# Substitutions in a nanobody against a Sutterella Trm112 family protein

Target, a Trm112 family protein from Sutterella: MTQRIPDFLVCPVCKGKLIAGKSEAAASPEELLCPACALAFPIQDGIPMMLAQDARKLSDEEAAKVKLEAERLSGKAPRPGQF

Starting nanobody (VHH): QVQLVESGGGPVEAGGSLRLSCAASGRTDSISVMAWFRQAPGKEREFLSVLLKFLSTASIADSVKGRFTMSRDPAKITVYLQMNGLKPEDTAVYYCAANTFVLLPHIRRVNGYDDWGQGTQVTVSS

Backbone model:
Amino acid sequence: MTQRIPDFLVCPVCKGKLIAGKSEAAASPEELLCPACALAFPIQDGIPMMLAQDARKLSDEEAAKVKLEAERLSGKAPRPGQF
Amino acid sequence: QVQLVESGGGPVEAGGSLRLSCAASGRTDSISVMAWFRQAPGKEREFLSVLLKFLSTASIADSVKGRFTMSRDPAKITVYLQMNGLKPEDTAVYYCAANTFVLLPHIRRVNGYDDWGQGTQVTVSS
């Protein structure tokens, strides 16, 4: 079951919604991506690093993929999960 | 309202292991973060570990990294603290804490958490 990003985690630049960035091997997200700002925020040792100074700029190719993924997810609301 | 109940504490010899449990009940569907702290006699409450619900990996305090791990039961609102290689300085009351949200600068601080258990005593003899 896909874990959704908590509502209190937002882009520190634009306050927009984030989407998960994860490699296929990962059990949970490795980055939090802001499609609007084209930024990626790392998750280090179980803690999201949510400062503008922590962000990596997405390449043009990455930004396009992230924007498309954000559009795909916009209609999906996961059920409230157990912890 | 959320109720947290710790268990699994007790006396243990140095070098030994204990596994603490924290069971949550009540309005648990909104819990997004759970953490372990401890308080040794005469000291302030110390952060040990935290697990955000959407992640599979907990953050562990450097002072206990390699000896302590945190995990959760996927079927319940229950988290565990596995403590290995216990030392007399690990003697403390161990607390479980939870919140519906956390300000990230407060994630390792007592004031980041609204719900607390009553604690379980761990006593490590030499």

Residues are numbered sequentially along each chain, not by an antibody scheme. The site was made mostly of target loops. It combined an N-terminal stretch including P6, F8 and L9, a segment around S28 and P29, the region from I43 to M50, and the C-terminal tail ending in F83. The starting nanobody engaged it through CDR2 and CDR3, with CDR1 lying against the tail.

All structures and effects on binding described here were computed, and none has been tested by experiment. Each candidate carried one substitution and was compared with the reference, the best design up to that point.

## The flanks of target I47 and F8

S59R replaced a CDR2 serine that hydrogen-bonded to the backbone of target D45 and rested against target I47. Predicted affinity fell sharply. The candidate could not be placed reliably on the target, so its contacts are unknown. Arginine may have been too long for a position where a small hydroxyl group reached the target's main chain.

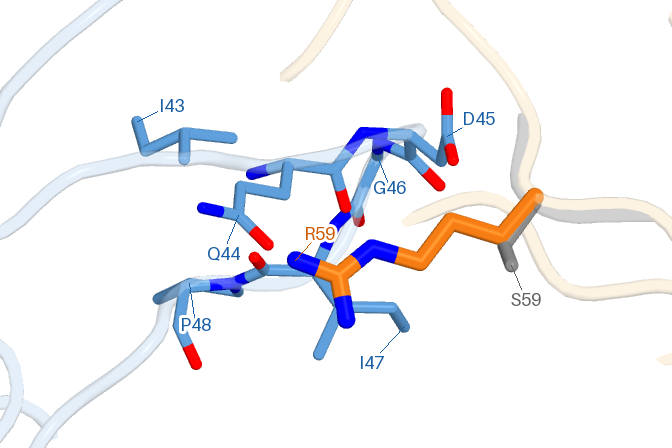
S59R laid onto the reference pose beside target D45, G46 and I47, with the old side chain in gray, the new one in orange and target residues in blue. Here and below, any dashes link polar atoms that lie close in one sampled model; a bond that most other predictions lack is treated as absent in the text.

R108L changed a CDR3 arginine that only grazed target I47. The candidate ranked far worse and gave no dependable model of the complex. So slight a contact does not explain the loss, although the arginine may have supported the shape of the loop.

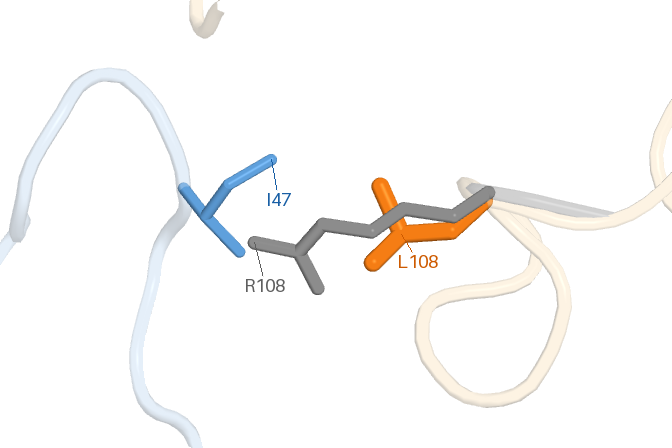
R108L superimposed on the reference pose near target I47.

T100F put an aromatic ring in place of a CDR3 threonine in marginal contact with target F8. This was a much poorer predicted binder, and its placement was uncertain. The ring may have crowded the nanobody's own loop, whose F101 and V102 lay against target F8. The starting design remained the reference.

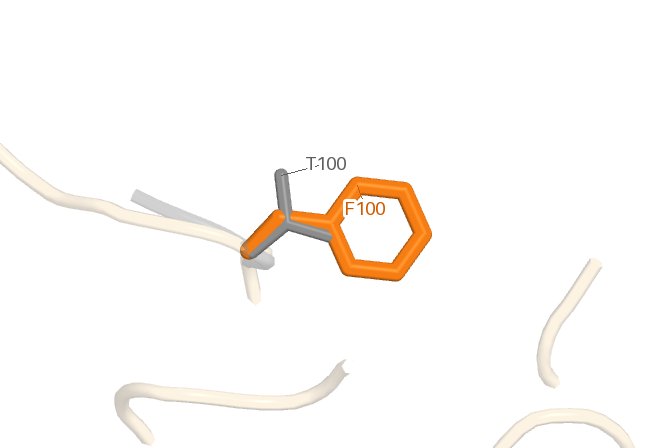
T100F laid onto the reference pose, with no target residue close enough to be drawn.

## The CDR2 tip

K53E reversed the charge of a lysine that hydrogen-bonded to the backbone of target G81 and lay along G81, Q82 and F83. Predicted affinity rose. The glutamate kept the contact with F83 and formed a salt bridge with target R4. An acid probably suited the neighborhood of that arginine better than another positive charge did. K53E was carried forward in the new reference.

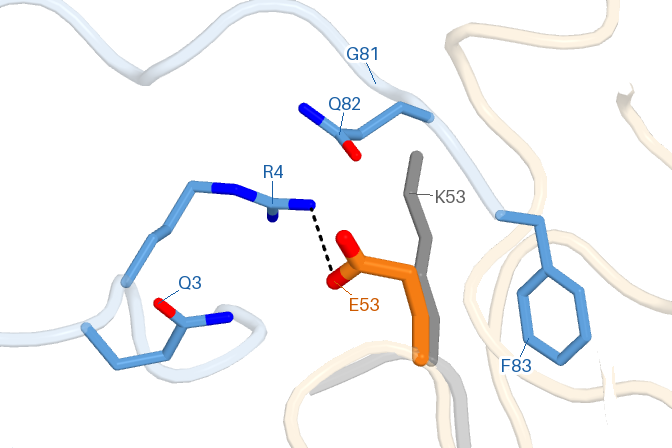
K53E among target R4, G81, Q82 and F83.

E53I then exchanged that glutamate, paired with target R4 and touching F83, for a branched hydrophobic residue. The candidate ranked far worse. Isoleucine made no lasting target contact, and the nanobody shifted. Binder F54 left target I5 and P29, L55 moved from target G46 to P29 and P48, and T57 hydrogen-bonded to the target's G46 backbone. These new contacts apparently could not make up for the lost charge pair and the displaced loop.

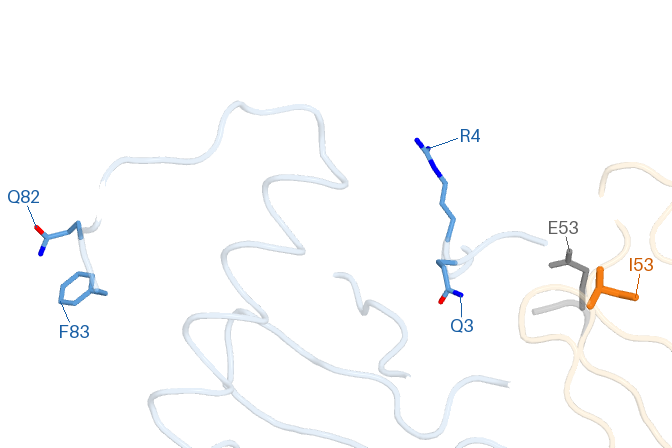
E53I near target Q3, R4, Q82 and F83.

L55N altered a leucine that sat against target I43 and G46. Predicted affinity dropped steeply, and no reliable binding arrangement emerged. Asparagine is close to leucine in size but polar, which suggests that this spot needed a nonpolar surface.

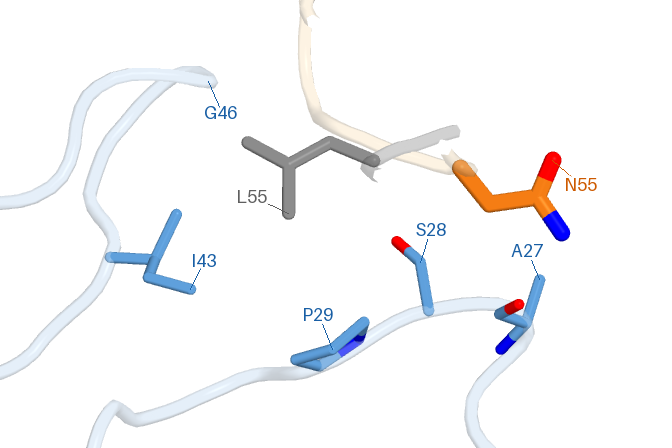
L55N superimposed on the reference pose near target P29, I43 and G46.

## CDR1 and the hydrophobic surface around target L9

D29S removed the charge from a CDR1 aspartate that had no persistent contact with the target. The ranking was essentially unchanged. Serine only brushed target G81, consistent with a peripheral side chain that contributed little, and the substitution was not kept.

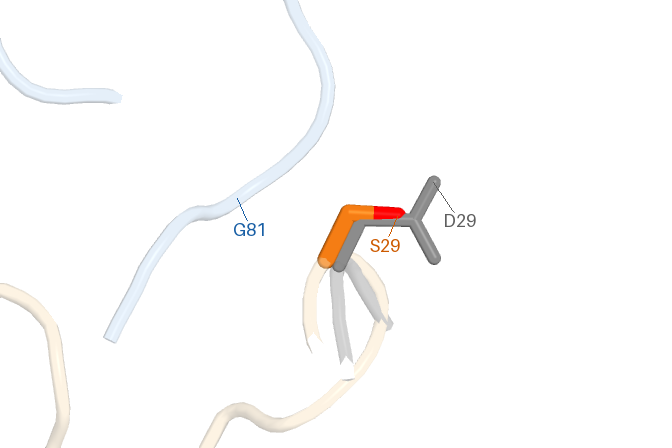
D29S beside target G81.

F54G removed the CDR2 ring that nestled among target I5, P6, L9, P29 and L32. The result was a poorer predicted binder. Glycine made only glancing contact with target Q3, R4 and P29. Binder S32 and E53 settled against target P6, but S56 lost a hydrogen bond to target S28 and L104 left target P48. The likely cost was an unfilled hydrophobic hollow, perhaps together with a more flexible loop.

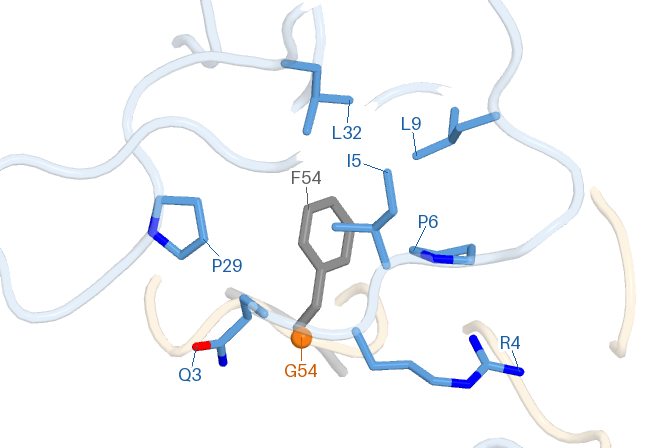
F54G among target I5, P6, L9, P29 and L32.

L104E introduced an acid where a CDR3 leucine covered target L9, P48 and M50. Predicted affinity fell. The glutamate gave up that patch and merely skimmed target I47. The loop's contacts rearranged, with binder T100, F101 and L103 meeting target F8, L9 and P48, respectively, while V102 lost F8. A carboxylate is costly to bury against nonpolar side chains, which probably explains its withdrawal. The K53E design remained the reference.

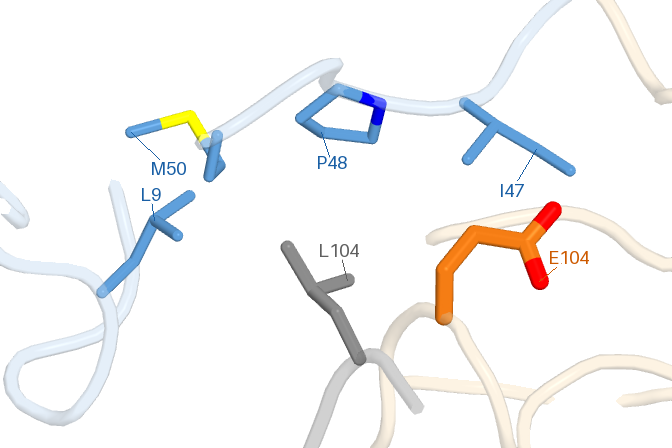
L104E near target L9, I47, P48 and M50.

## CDR2 between the target's tail and its I47 loop

L51Q placed a polar amide at a leucine that, in the reference, touched target F83. This candidate ranked better. Glutamine retained the F83 contact, while binder E53 gained contact with target G81 and a hydrogen bond to the backbone of Q82. The benefit may therefore have been indirect, through better seating of the tail against CDR2. The reference became L51Q/K53E.

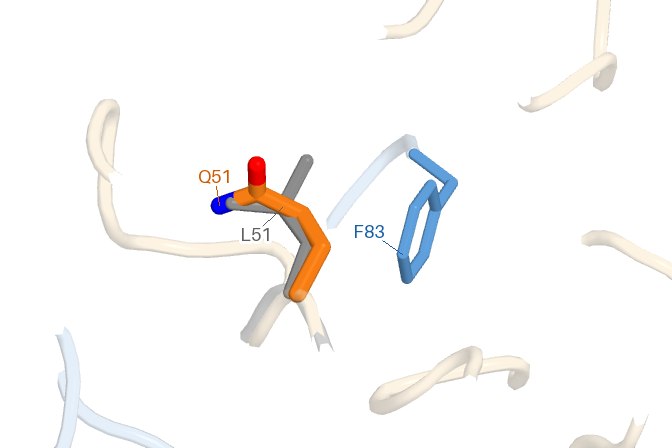
L51Q next to target F83.

L52F enlarged a leucine that contacted target P48. Predicted affinity rose. The ring kept P48 and also reached target F8 and I47. Elsewhere, binder S32 met target P6, F54 touched target L32, and E53 added a salt bridge with target R79, although L104 lost target P48. The larger flat side chain appeared to fill the space between the target's N-terminal stretch and its I47 loop. L51Q/L52F/K53E became the reference.

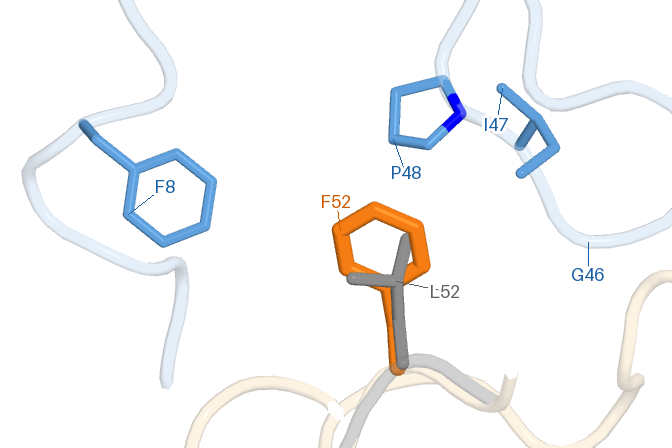
L52F among target F8, I47 and P48.

A58Q lengthened an alanine that lay just within reach of target D45 and G46. The candidate was a far poorer predicted binder. Glutamine engaged those residues no more closely. Binder V50 gained contact with target I47, but I31, M34 and Q51 all lost target F83. The added bulk may have disturbed the seating of CDR2, though the local contacts do not show how this reached the tail.

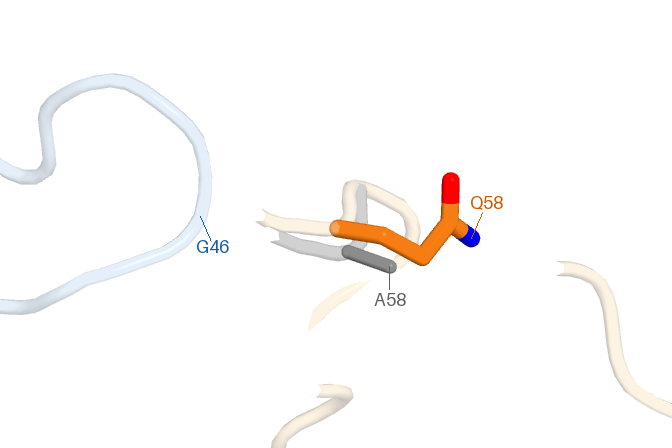
A58Q beside target G46.

E53R restored a positive charge at position 53, where glutamate now paired with target R4 and R79, lay along G81, Q82 and F83, and hydrogen-bonded to the Q82 backbone. It ranked worse. The arginine found no stable partner, and binder I31, M34 and Q51 lost their hold on target F83. Repulsion from the target's arginines was a plausible cause, in keeping with the earlier gain on replacing lysine.

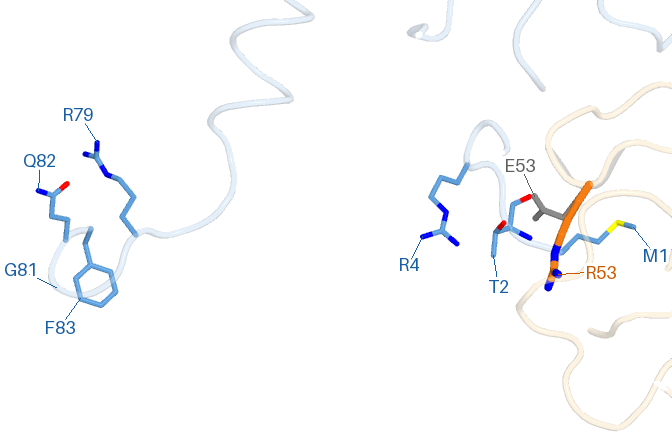
E53R near target R4, R79, G81, Q82 and F83.

## Around the target's N-terminal stretch and central loops

S32E added an acid at a CDR1 serine that rested on target P6 and F8. Predicted affinity stayed about the same. Glutamate kept those contacts and formed a salt bridge with target R4, and binder L104 regained target P48. With binder E53 already paired to R4, a further charge may have offered little beyond the cost of shedding its water. The substitution was not adopted.

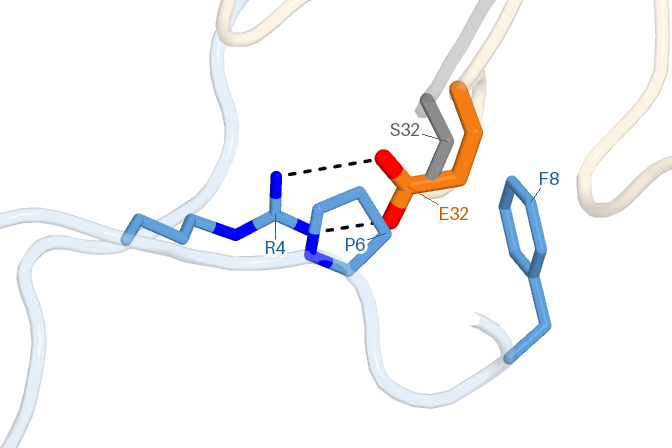
S32E beside target R4, P6 and F8.

E53M substituted a flexible, uncharged side chain for the glutamate linking target R4 and R79 with the end of the tail. Predicted affinity fell. Methionine touched only target Q3, which binder F54 also reached, and I31, M34 and Q51 again parted from target F83. Since glutamate outranked lysine, isoleucine, arginine and methionine in their respective comparisons, its negative charge was probably what mattered, more than its length.

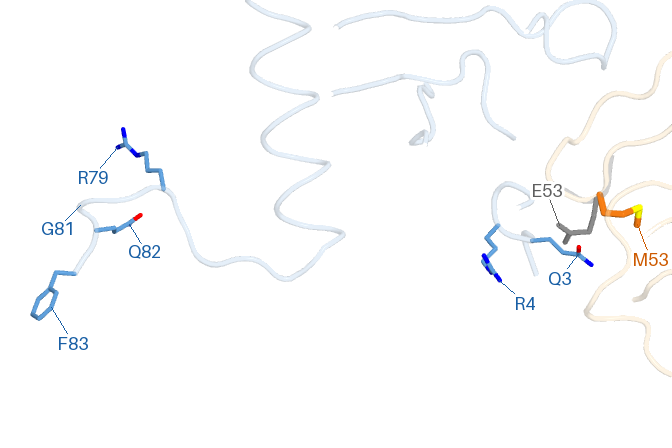
E53M near target Q3, R4, R79 and F83.

L55S shortened the leucine that by then contacted target P29, I43 and G46. This candidate ranked far worse. Serine made only faint contact with target E30, I43 and G46, and binder F54 lost target P29, although L104 recovered target P48. Together with L55N, the result suggested a need for hydrophobic bulk here, possibly also to help seat the neighboring ring.

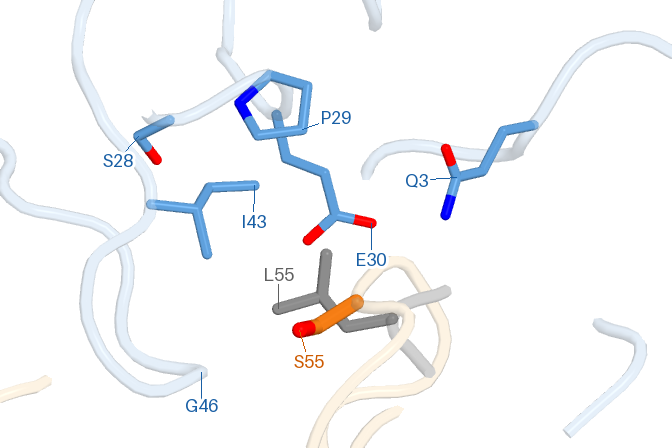
L55S among target P29, E30, I43 and G46.

T100I revisited the CDR3 threonine at the fringe of target F8. Predicted affinity showed no real change, and the reference was retained. Isoleucine touched F8 just as lightly. It shares threonine's branching at the beta carbon, so the contrast with T100F suggested that size and shape mattered more here than the hydroxyl group.

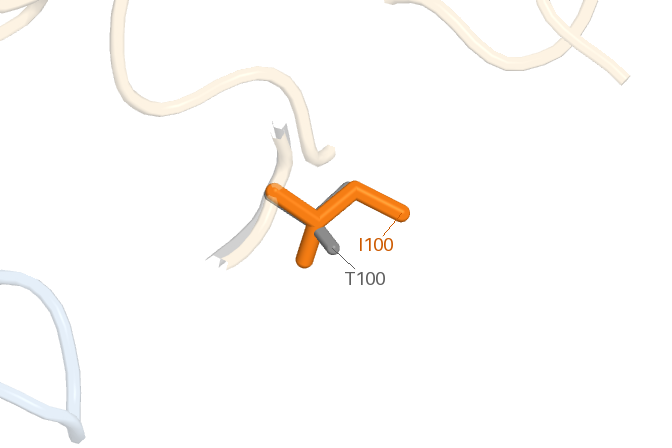
T100I, with no target residue close enough to be drawn.

I107W enlarged a CDR3 isoleucine that leaned on target I47. The outcome was a much poorer predicted binder. Tryptophan still touched I47 but found no additional partner, while binder F54 gained target P48 and S32 lost target P6. These modest changes do not account well for so large a loss, though the bulky indole may have strained the loop.

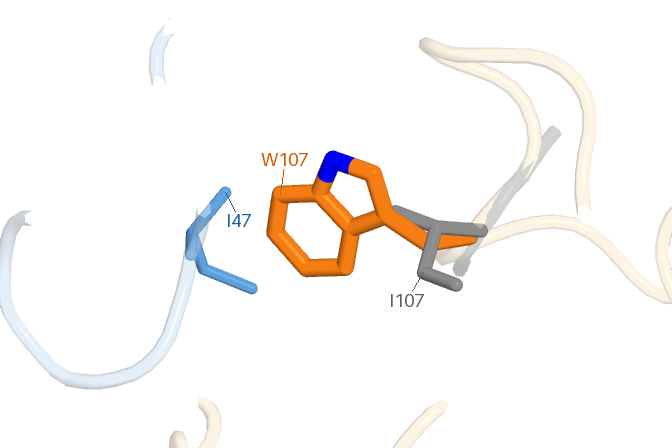
I107W beside target I47.

## The resulting complex

The best design was L51Q/L52F/K53E. It ranked far better than the starting nanobody, and its interface was modeled with confidence.

Final nanobody: QVQLVESGGGPVEAGGSLRLSCAASGRTDSISVMAWFRQAPGKEREFLSVQFEFLSTASIADSVKGRFTMSRDPAKITVYLQMNGLKPEDTAVYYCAANTFVLLPHIRRVNGYDDWGQGTQVTVSS

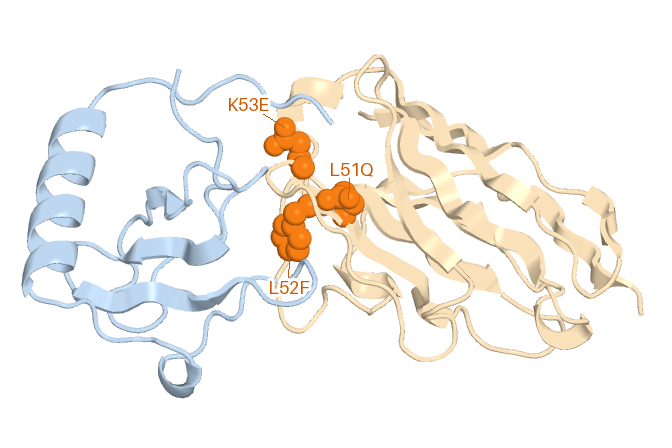
The whole final complex, with the target in pale blue, the nanobody in pale orange and side chains that differ from the start as orange spheres.

## What the predictions favor at this site

The predictions favored an interface carried by CDR2, with a hydrophobic center and a well-placed acid. Binder position 52 preferred phenylalanine to leucine against target F8, I47 and P48. Position 54 called for a large nonpolar group in the hollow around target I5, P6, L9, P29 and L32, and position 55 for one like leucine against target P29, I43 and G46. Position 53 favored glutamate, facing target R4 and R79. Glutamine at 51 lay against target F83 along with binder I31 and M34, and several poorer candidates lost these tail contacts.

The supporting positions favored what was already there. Binder A58 and S59 suited small residues beside target D45 to I47. In CDR3, leucine at 104 suited target L9 and M50, isoleucine at 107 suited target I47, and position 100 accepted either compact, beta-branched residue tested.

The changes to avoid, according to the models, were a basic or hydrophobic residue at 53, loss of the ring at 54, polar residues at 55, an acid at 104, and much larger side chains at 58, 59, 100 or 107. Binder R108 was best left in place despite its slight target contact, and an extra salt bridge from position 32 brought no clear predicted gain.